Mutating a minibinder against a Legionellales winged helix-turn-helix protein

The binder covers a surface made of helices, a loop and neighbouring strands, where exposed nonpolar side chains lie among positively charged ones. The target is a winged helix-turn-helix domain-containing protein from Legionellales, possibly just one domain of it, and the minibinder has 94 residues. All structures and outcomes here are computed predictions, with no experimental check behind them.

Target sequence: MEINNSCSNSLSTQRKKILKHFEKCPQLSTMQARNDLGILHPGGRIMELRKKGYEIVTHWISEPDSNGDIHRIGLYVYQGKGE

Starting binder: SERIRIAAYYLSDPLAEQLYEAEKAGSEEAEDRFASIIVKMMIEDMKRNGIEPDNLDTISSIIKISLKDIDTEFSRKFARRVERKAEEYIRENN

A model of the two together, with the target as the first chain:
């Protein structure tokens, strides 16, 4: 049953997962967020973390999809907390 | 549809980035500039994915899905600006 997984992955939980990831590795791609952390749309969480004082730089990288079409996704690089 | 969902998935990070920059800049001129960037990206991605950029309901759906987890007064304002610019594009190209 998949219904309760959405409650366990609240927006607050998603931000905590991203920060925990940055403790181990300062880089997080959109694909890693989706596949490893269960965060479908990490860009919004990154925006929220930036508002909280976390310094995060976005790079755009190119990734092929399963059909071979090239798409631009985010690569987020944690620089440190300014406060 | 699947194509709309895919378009929204790939638009979501760029949209969040431009939304953040627009809110940080705090001026109507900057908001307009960042919204224009999103419209251009969205139109290019739609064409690349076989979606004709001629239907405002389709464009509105892509934007709404892309902002699903960002529901603030500012994000709704910014989304309306992106929609208005997309509507202008449709009018000028149809």
């Amino acid at each position: 049953m998949e219904i309760n997984n959405s409650c366990s992955n609240s927006l607050s939980t998603q931000r905590k997962k991203i920060l925990k990831h940055f403790e181990k590795c300062p880089q997080l791609s959109t694909m890693q967020a989706r596949n490893d952390l269960g965060i479908l749309h990490p860009g919004g969480r990154i925006m929220e973390l930036r508002k909280k004082g976390y310094e995060i730089v976005t790079h755009w990288i190119s990734e092929p999809d399963s059909n071979g079409d090239i798409h631009r996704i985010g690569l987020y690089v944690y620089q440190g907390k300014g406060e | 549809s699947e194509r709309i969902r895919i378009a929204a998935y790939y638009l979501s990070d760029p949209l969040a980035e431009q939304l953040y920059e627009a809110e940080k800049a705090g001026s109507e001129e900057a908001e307009d500039r960042f919204a224009s960037i999103i419209v251009k990206m969205m139109i290019e991605d739609m064409k690349r994915n076989g979606i004709e950029p001629d239907n405002l309901d389709t464009i509105s759906s892509i934007i709404k899905i892309s902002l699903k987890d960002i529901d603030t007064e500012f994000s709704r304002k910014f989304a309306r600006r992106v929609e208005r610019k997309a509507e202008e594009y449709i009018r000028e190209n149809n």

The binder starts out docked mainly through helix 1, with help from a loop carrying Asp69 and Ile70. Each variant is compared with the working design, meaning the best one so far. Residues belong to the binder unless marked as the target's.

1. Grafting E23R, R48Y and I65T onto the starting design greatly loosens its predicted grip. No reliable pose emerges. Glu23 in helix 1 normally pairs with target Lys51, so arginine there may be repelled, while Arg48 and Ile65 only graze the target. The three effects cannot be separated.

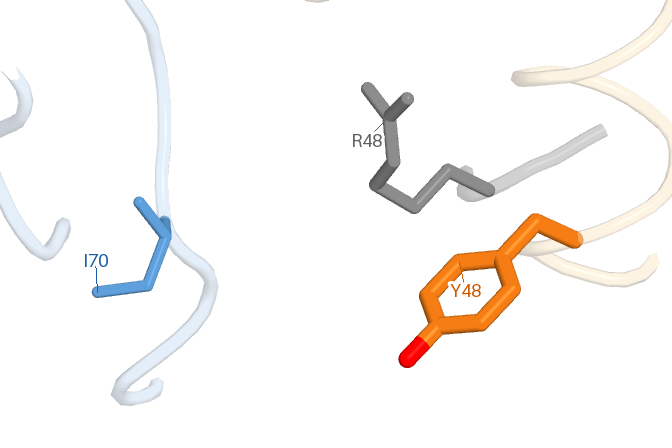
R48Y laid onto the earlier pose near target Ile70, with the old side chain gray, the new one orange and the target's residues blue. Throughout, dashed lines are the polar contacts of just the one model drawn; the text follows the consensus of the predictions, so the two can differ.

2. Introduced together, Y10D, S12E and I70V severely compromise predicted affinity. In helix 1, Asp10 hardly reaches the target, whereas tyrosine rests on target His71 and Ile73, and Glu12 loses serine's hydrogen bond to target His41. The shorter Val70 keeps target Met47 but leaves target Gly44. These losses plausibly add up.

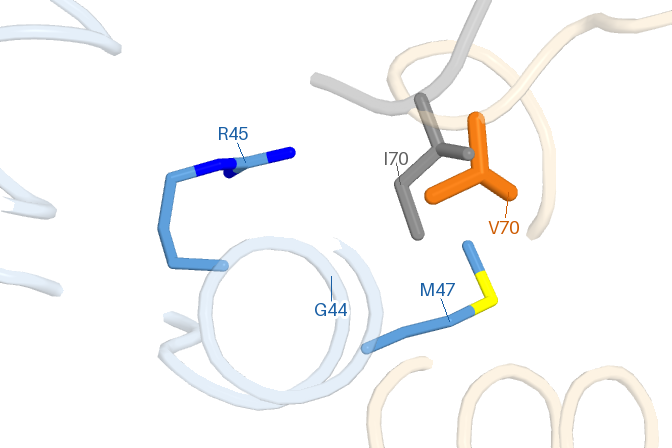
I70V with target Gly44, Arg45 and Met47.

3. In the D13E, E17L and Y20W variant, modelled recognition is far poorer. The binder finds no convincing placement. In the working design, Asp13 hydrogen bonds to target Thr30, Tyr76 and the Gly43 backbone, and Glu17 engages target Arg50 and Thr58. Lengthening one acid, removing the other and enlarging Tyr20 may spoil the fit of helix 1.

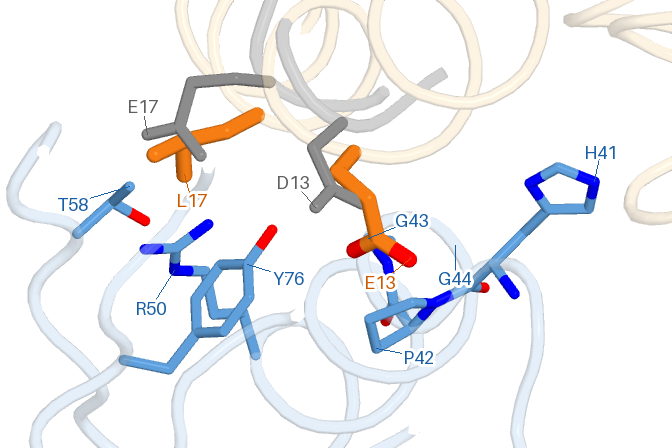
D13E and E17L laid onto the earlier pose near target Gly43, Arg50, Thr58 and Tyr76.

4. If A8G is introduced, the prediction is severely impaired binding. Ala8 has no lasting target contact and the variant has no dependable pose, so contacts do not explain this. Glycine's flexibility may destabilize helix 1.

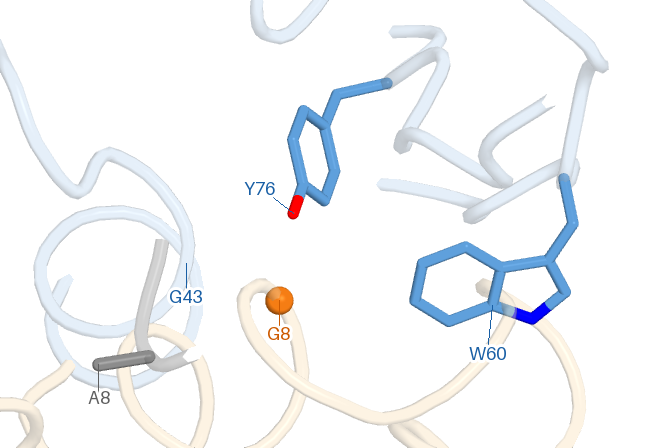
A8G laid onto the earlier pose, with target Gly43, Trp60 and Tyr76.

5. Grafting M41W onto the working design improves its predicted grip. Met41 in helix 2 makes no consistent contact, but tryptophan reaches Trp60 and Arg72 on the target's strands. Its broad ring suits both an aromatic neighbour and arginine's flat, charged end. Glu44 also gains a salt bridge to target Arg72. M41W is carried forward.

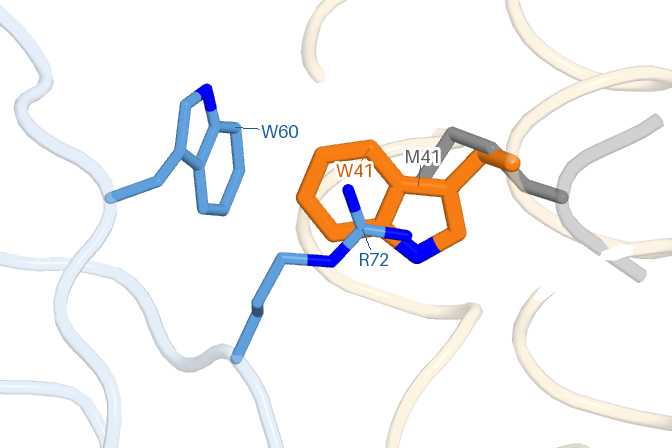
M41W with target Trp60 and Arg72.

6. Introduced into the binder, Y20N gives a much lower predicted affinity. Tyr20 in helix 1 lies across target Met47, Arg50 and Lys51, while asparagine touches only the methionine. A small amide probably cannot replace a ring against those long side chains.

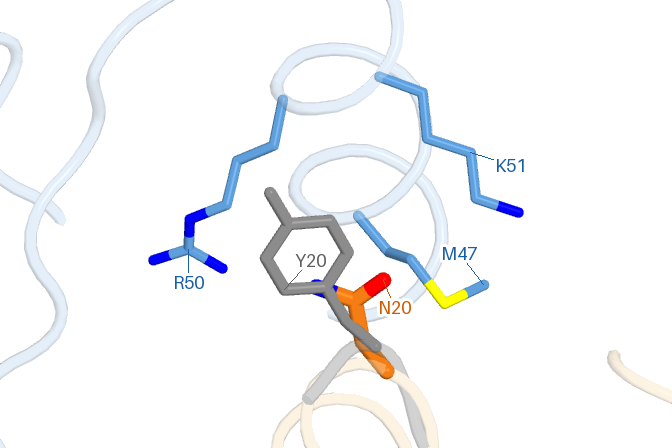
Y20N with target Met47, Arg50 and Lys51.

7. In the Y10H, R48G and N49V variant, predicted recognition is poorer. His10 keeps target His71 but loses target Ile73, and Ser12 and Asp13 lose hydrogen bonds to target His41 and Thr30, respectively. In helix 2, removing Arg48 relieves a like-charge encounter with target Arg72, which now pairs with Asp45. That apparently fails to compensate, and glycine and valine may also weaken the helix.

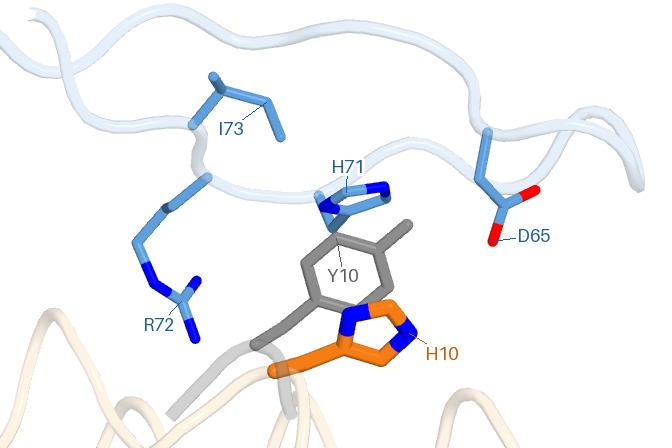
Y10H with target Asp65, His71, Arg72 and Ile73.

8. If P14R, A16M and E17T are introduced, the computed verdict is a large impairment. No trustworthy complex forms. Pro14 normally sits on target Trp60 and Ala16 against target Gly43, so longer side chains may crowd helix 1 off the surface. Threonine also lacks the charge that pairs Glu17 with target Arg50.

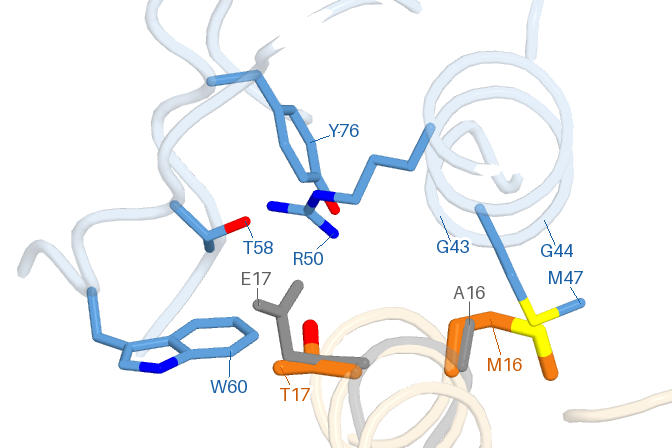
E17T and A16M with target Gly43, Met47, Arg50, Thr58 and Trp60.

9. Adding L19A to the working design tightens its modelled grip. Position 19 in helix 1 gives up target Met47, and Ile70 leaves target Gly44 and Met47. In exchange, Asp13, Glu17 and Asp69 settle against target Gly43, Met47 and His41, respectively. The smaller side chain may let the helix seat better. L19A is kept alongside M41W.

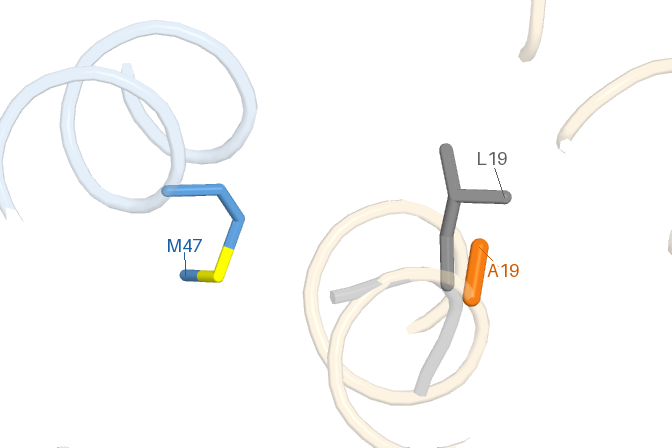
L19A with target Met47.

10. Introduced alone, Y20W compromises predicted affinity. Tryptophan covers target Met47, Arg50 and Lys51 just as tyrosine does. Glu17 loses target Met47, while Asp69 gains a salt bridge to target Arg45. These mixed changes give no clear explanation, though the larger ring may fit less comfortably.

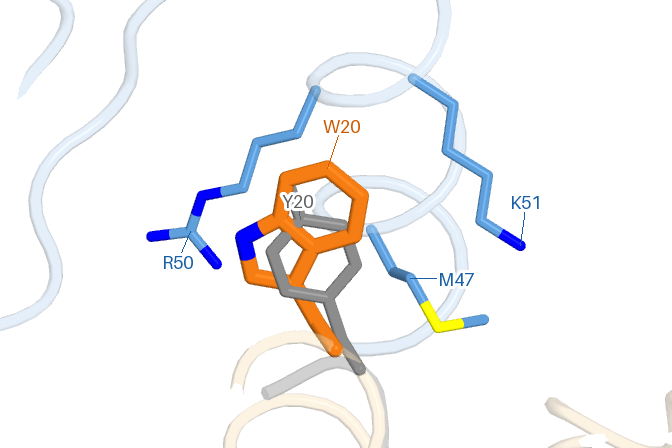
Y20W with target Met47, Arg50 and Lys51.

11. In the A7L, Y9D and D13N variant, predicted recognition improves. All three sit in helix 1, with Leu7 staying clear of the target. Asp9 trades tyrosine's contact with target Leu40 for a hydrogen bond to target His41, as Ser12 loses its own. Asn13 drops the hydrogen bonds to target Thr30 and Tyr76 but keeps its packing and its bond to the target's Gly43 backbone. Tyr10 newly meets target Thr30 and Met31 and hydrogen bonds to target Arg34. This rearrangement may explain the gain, but no single mutation can be credited. All three are carried forward.

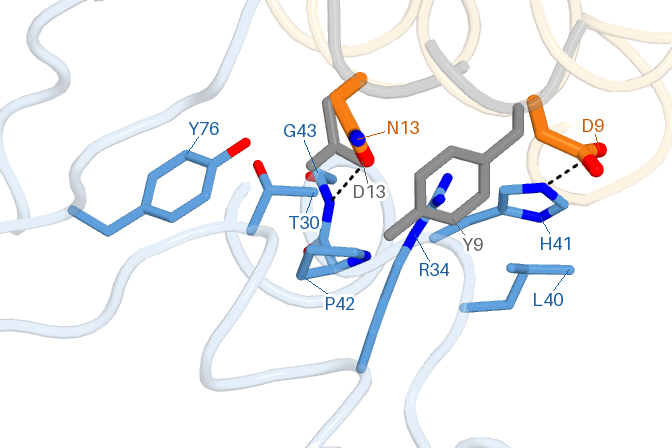
D13N and Y9D with target Thr30, Arg34, Leu40, His41, Gly43 and Tyr76.

12. If S12N, W41E and D69Y are introduced, binding is expected to suffer badly. The pose is uncertain, so only the old contacts offer clues. W41E removes the ring lying on target Trp60 and Arg72, while the other two mutations alter residues that touch target His41.

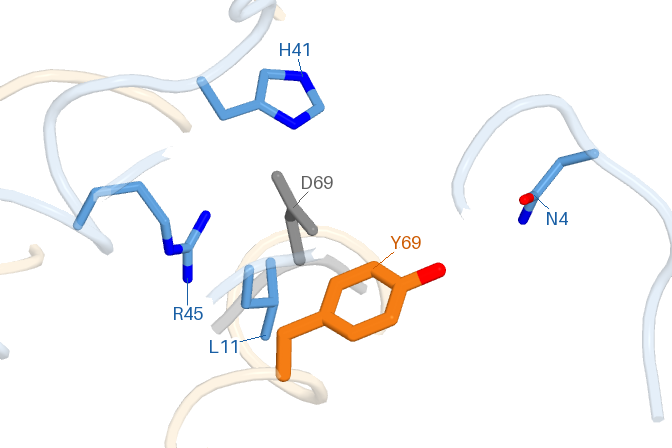
D69Y laid onto the earlier pose near target Asn4, Leu11, His41 and Arg45.

13. Grafting E21K, D45S and D69R onto the working design sharply loosens its predicted grip. No credible pose remains. Glu21 ordinarily brushes target Arg50, Asp45 pairs with target Arg72, and Asp69 sits by target His41 and Arg45. Every mutation makes the binder more positive, which probably suits this basic surface poorly.

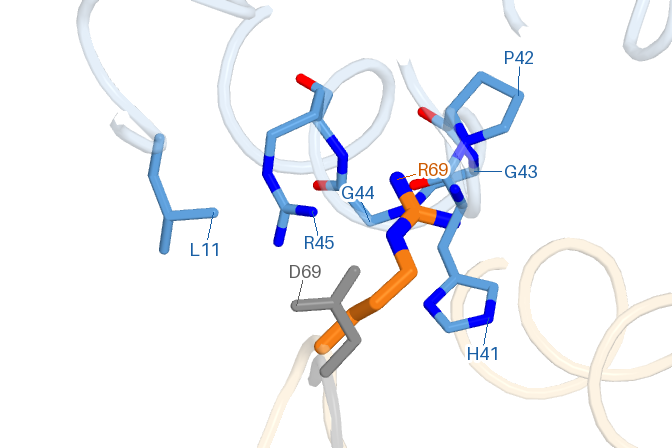
D69R laid onto the earlier pose near target Leu11, His41 and Arg45.

14. Introduced together, A16R, E17Y and D69N give a far lower computed affinity. The binder cannot be placed reliably. Arginine may be too bulky where Ala16 meets target Gly43, tyrosine cannot reproduce Glu17's salt bridge, and Asn69 removes a negative charge near target Arg45. Any of these could contribute.

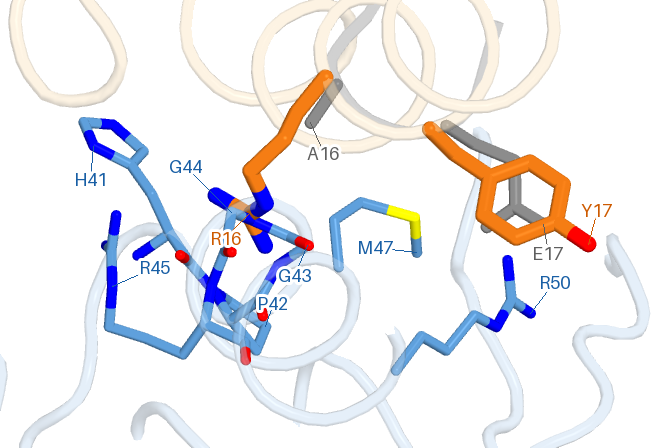
E17Y and A16R laid onto the earlier pose near target Gly43, Arg45, Met47 and Arg50.

15. In the N13I variant, modelled recognition is far poorer. This mutation alone leaves the docking unresolved. Asn13 nestles against target Pro42, Gly43 and Trp60 and hydrogen bonds to that glycine's backbone. Isoleucine's branched, nonpolar side chain may fit badly and leave the backbone group without a partner.

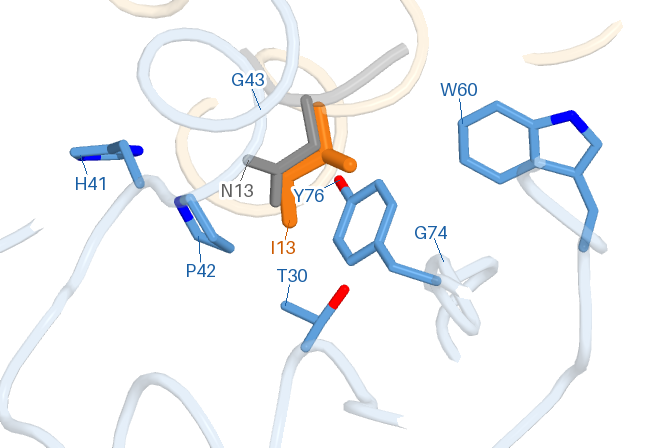
N13I laid onto the earlier pose near target Pro42, Gly43, Trp60 and Tyr76.

16. If E17V is introduced, the prediction is a large loss of binding. Valine still touches target Met47 and Trp60, but the salt bridge to target Arg50 and the hydrogen bond to target Thr58 disappear, and the binder shifts. Packing alone seems insufficient at this helix 1 position.

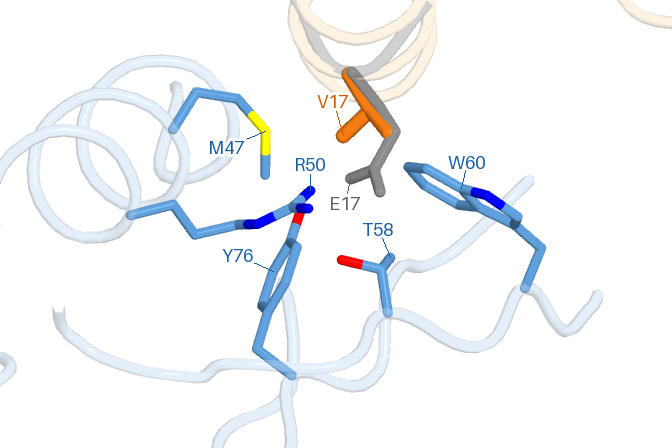
E17V with target Met47, Arg50, Thr58 and Trp60.

17. Grafting E17Y, Y20F and W41R onto the working design greatly weakens its predicted grip. There is no dependable pose to inspect. Position 17 again loses its carboxylate, and Arg41 would put a positive charge by target Arg72. Phe20 keeps a ring, and the cost of losing only the hydroxyl cannot be read from this combination.

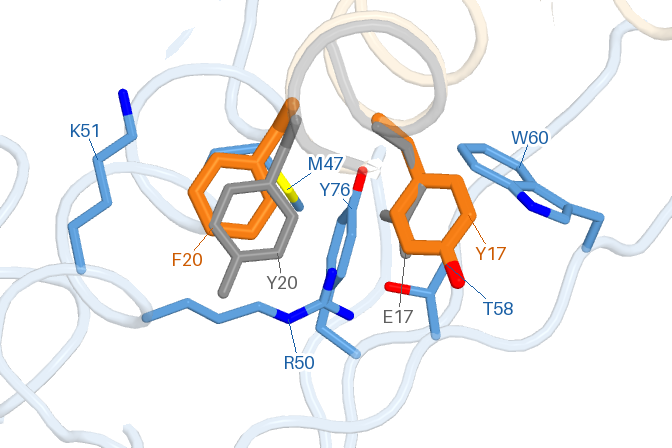
E17Y and Y20F laid onto the earlier pose near target Met47, Arg50, Lys51 and Thr58.

The best design overall is variant 11, which carries A7L, Y9D, D13N, L19A and M41W. It is predicted to bind far better than the start, with a confidently modelled interface.

Final binder: SERIRILADYLSNPLAEQAYEAEKAGSEEAEDRFASIIVKWMIEDMKRNGIEPDNLDTISSIIKISLKDIDTEFSRKFARRVERKAEEYIRENN

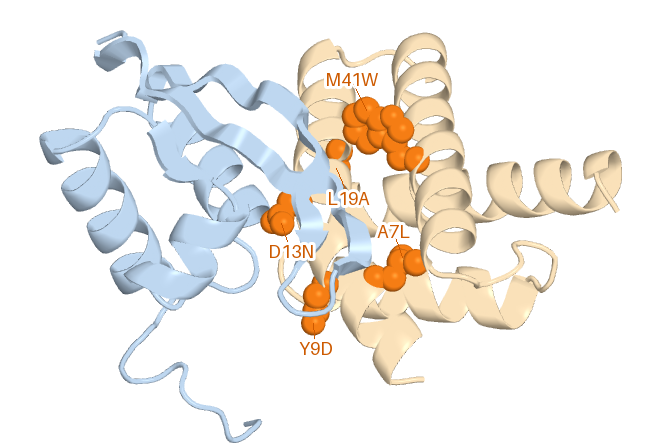
The final complex, with the target pale blue, the binder pale orange and side chains that differ from the start as orange spheres.

Against this target, the predictions favor a binder whose helix 1 combines polar anchors with aromatic packing. Single mutations support glutamate at 17, reaching target Arg50 and Thr58, and tyrosine at 20, across target Met47, Arg50 and Lys51, where both asparagine and tryptophan do worse. Position 13 appears to need a short polar side chain, asparagine or aspartate, for the target's Gly43 backbone. Asp9 by target His41, Tyr10 reaching target Arg34 and Ile73, compact residues at 14 and 16, and Asp69 in the loop also look suitable, though their evidence comes from combined mutations.

The predictions further favor alanine over leucine at 19 and, in helix 2, tryptophan at 41 against target Trp60 and Arg72, with nearby acids pairing with that arginine. They argue against glycine at 8, nonpolar replacements at 13 and 17 and, less directly, extra bulk over target Gly43 or added positive charge facing the target's arginines and lysines.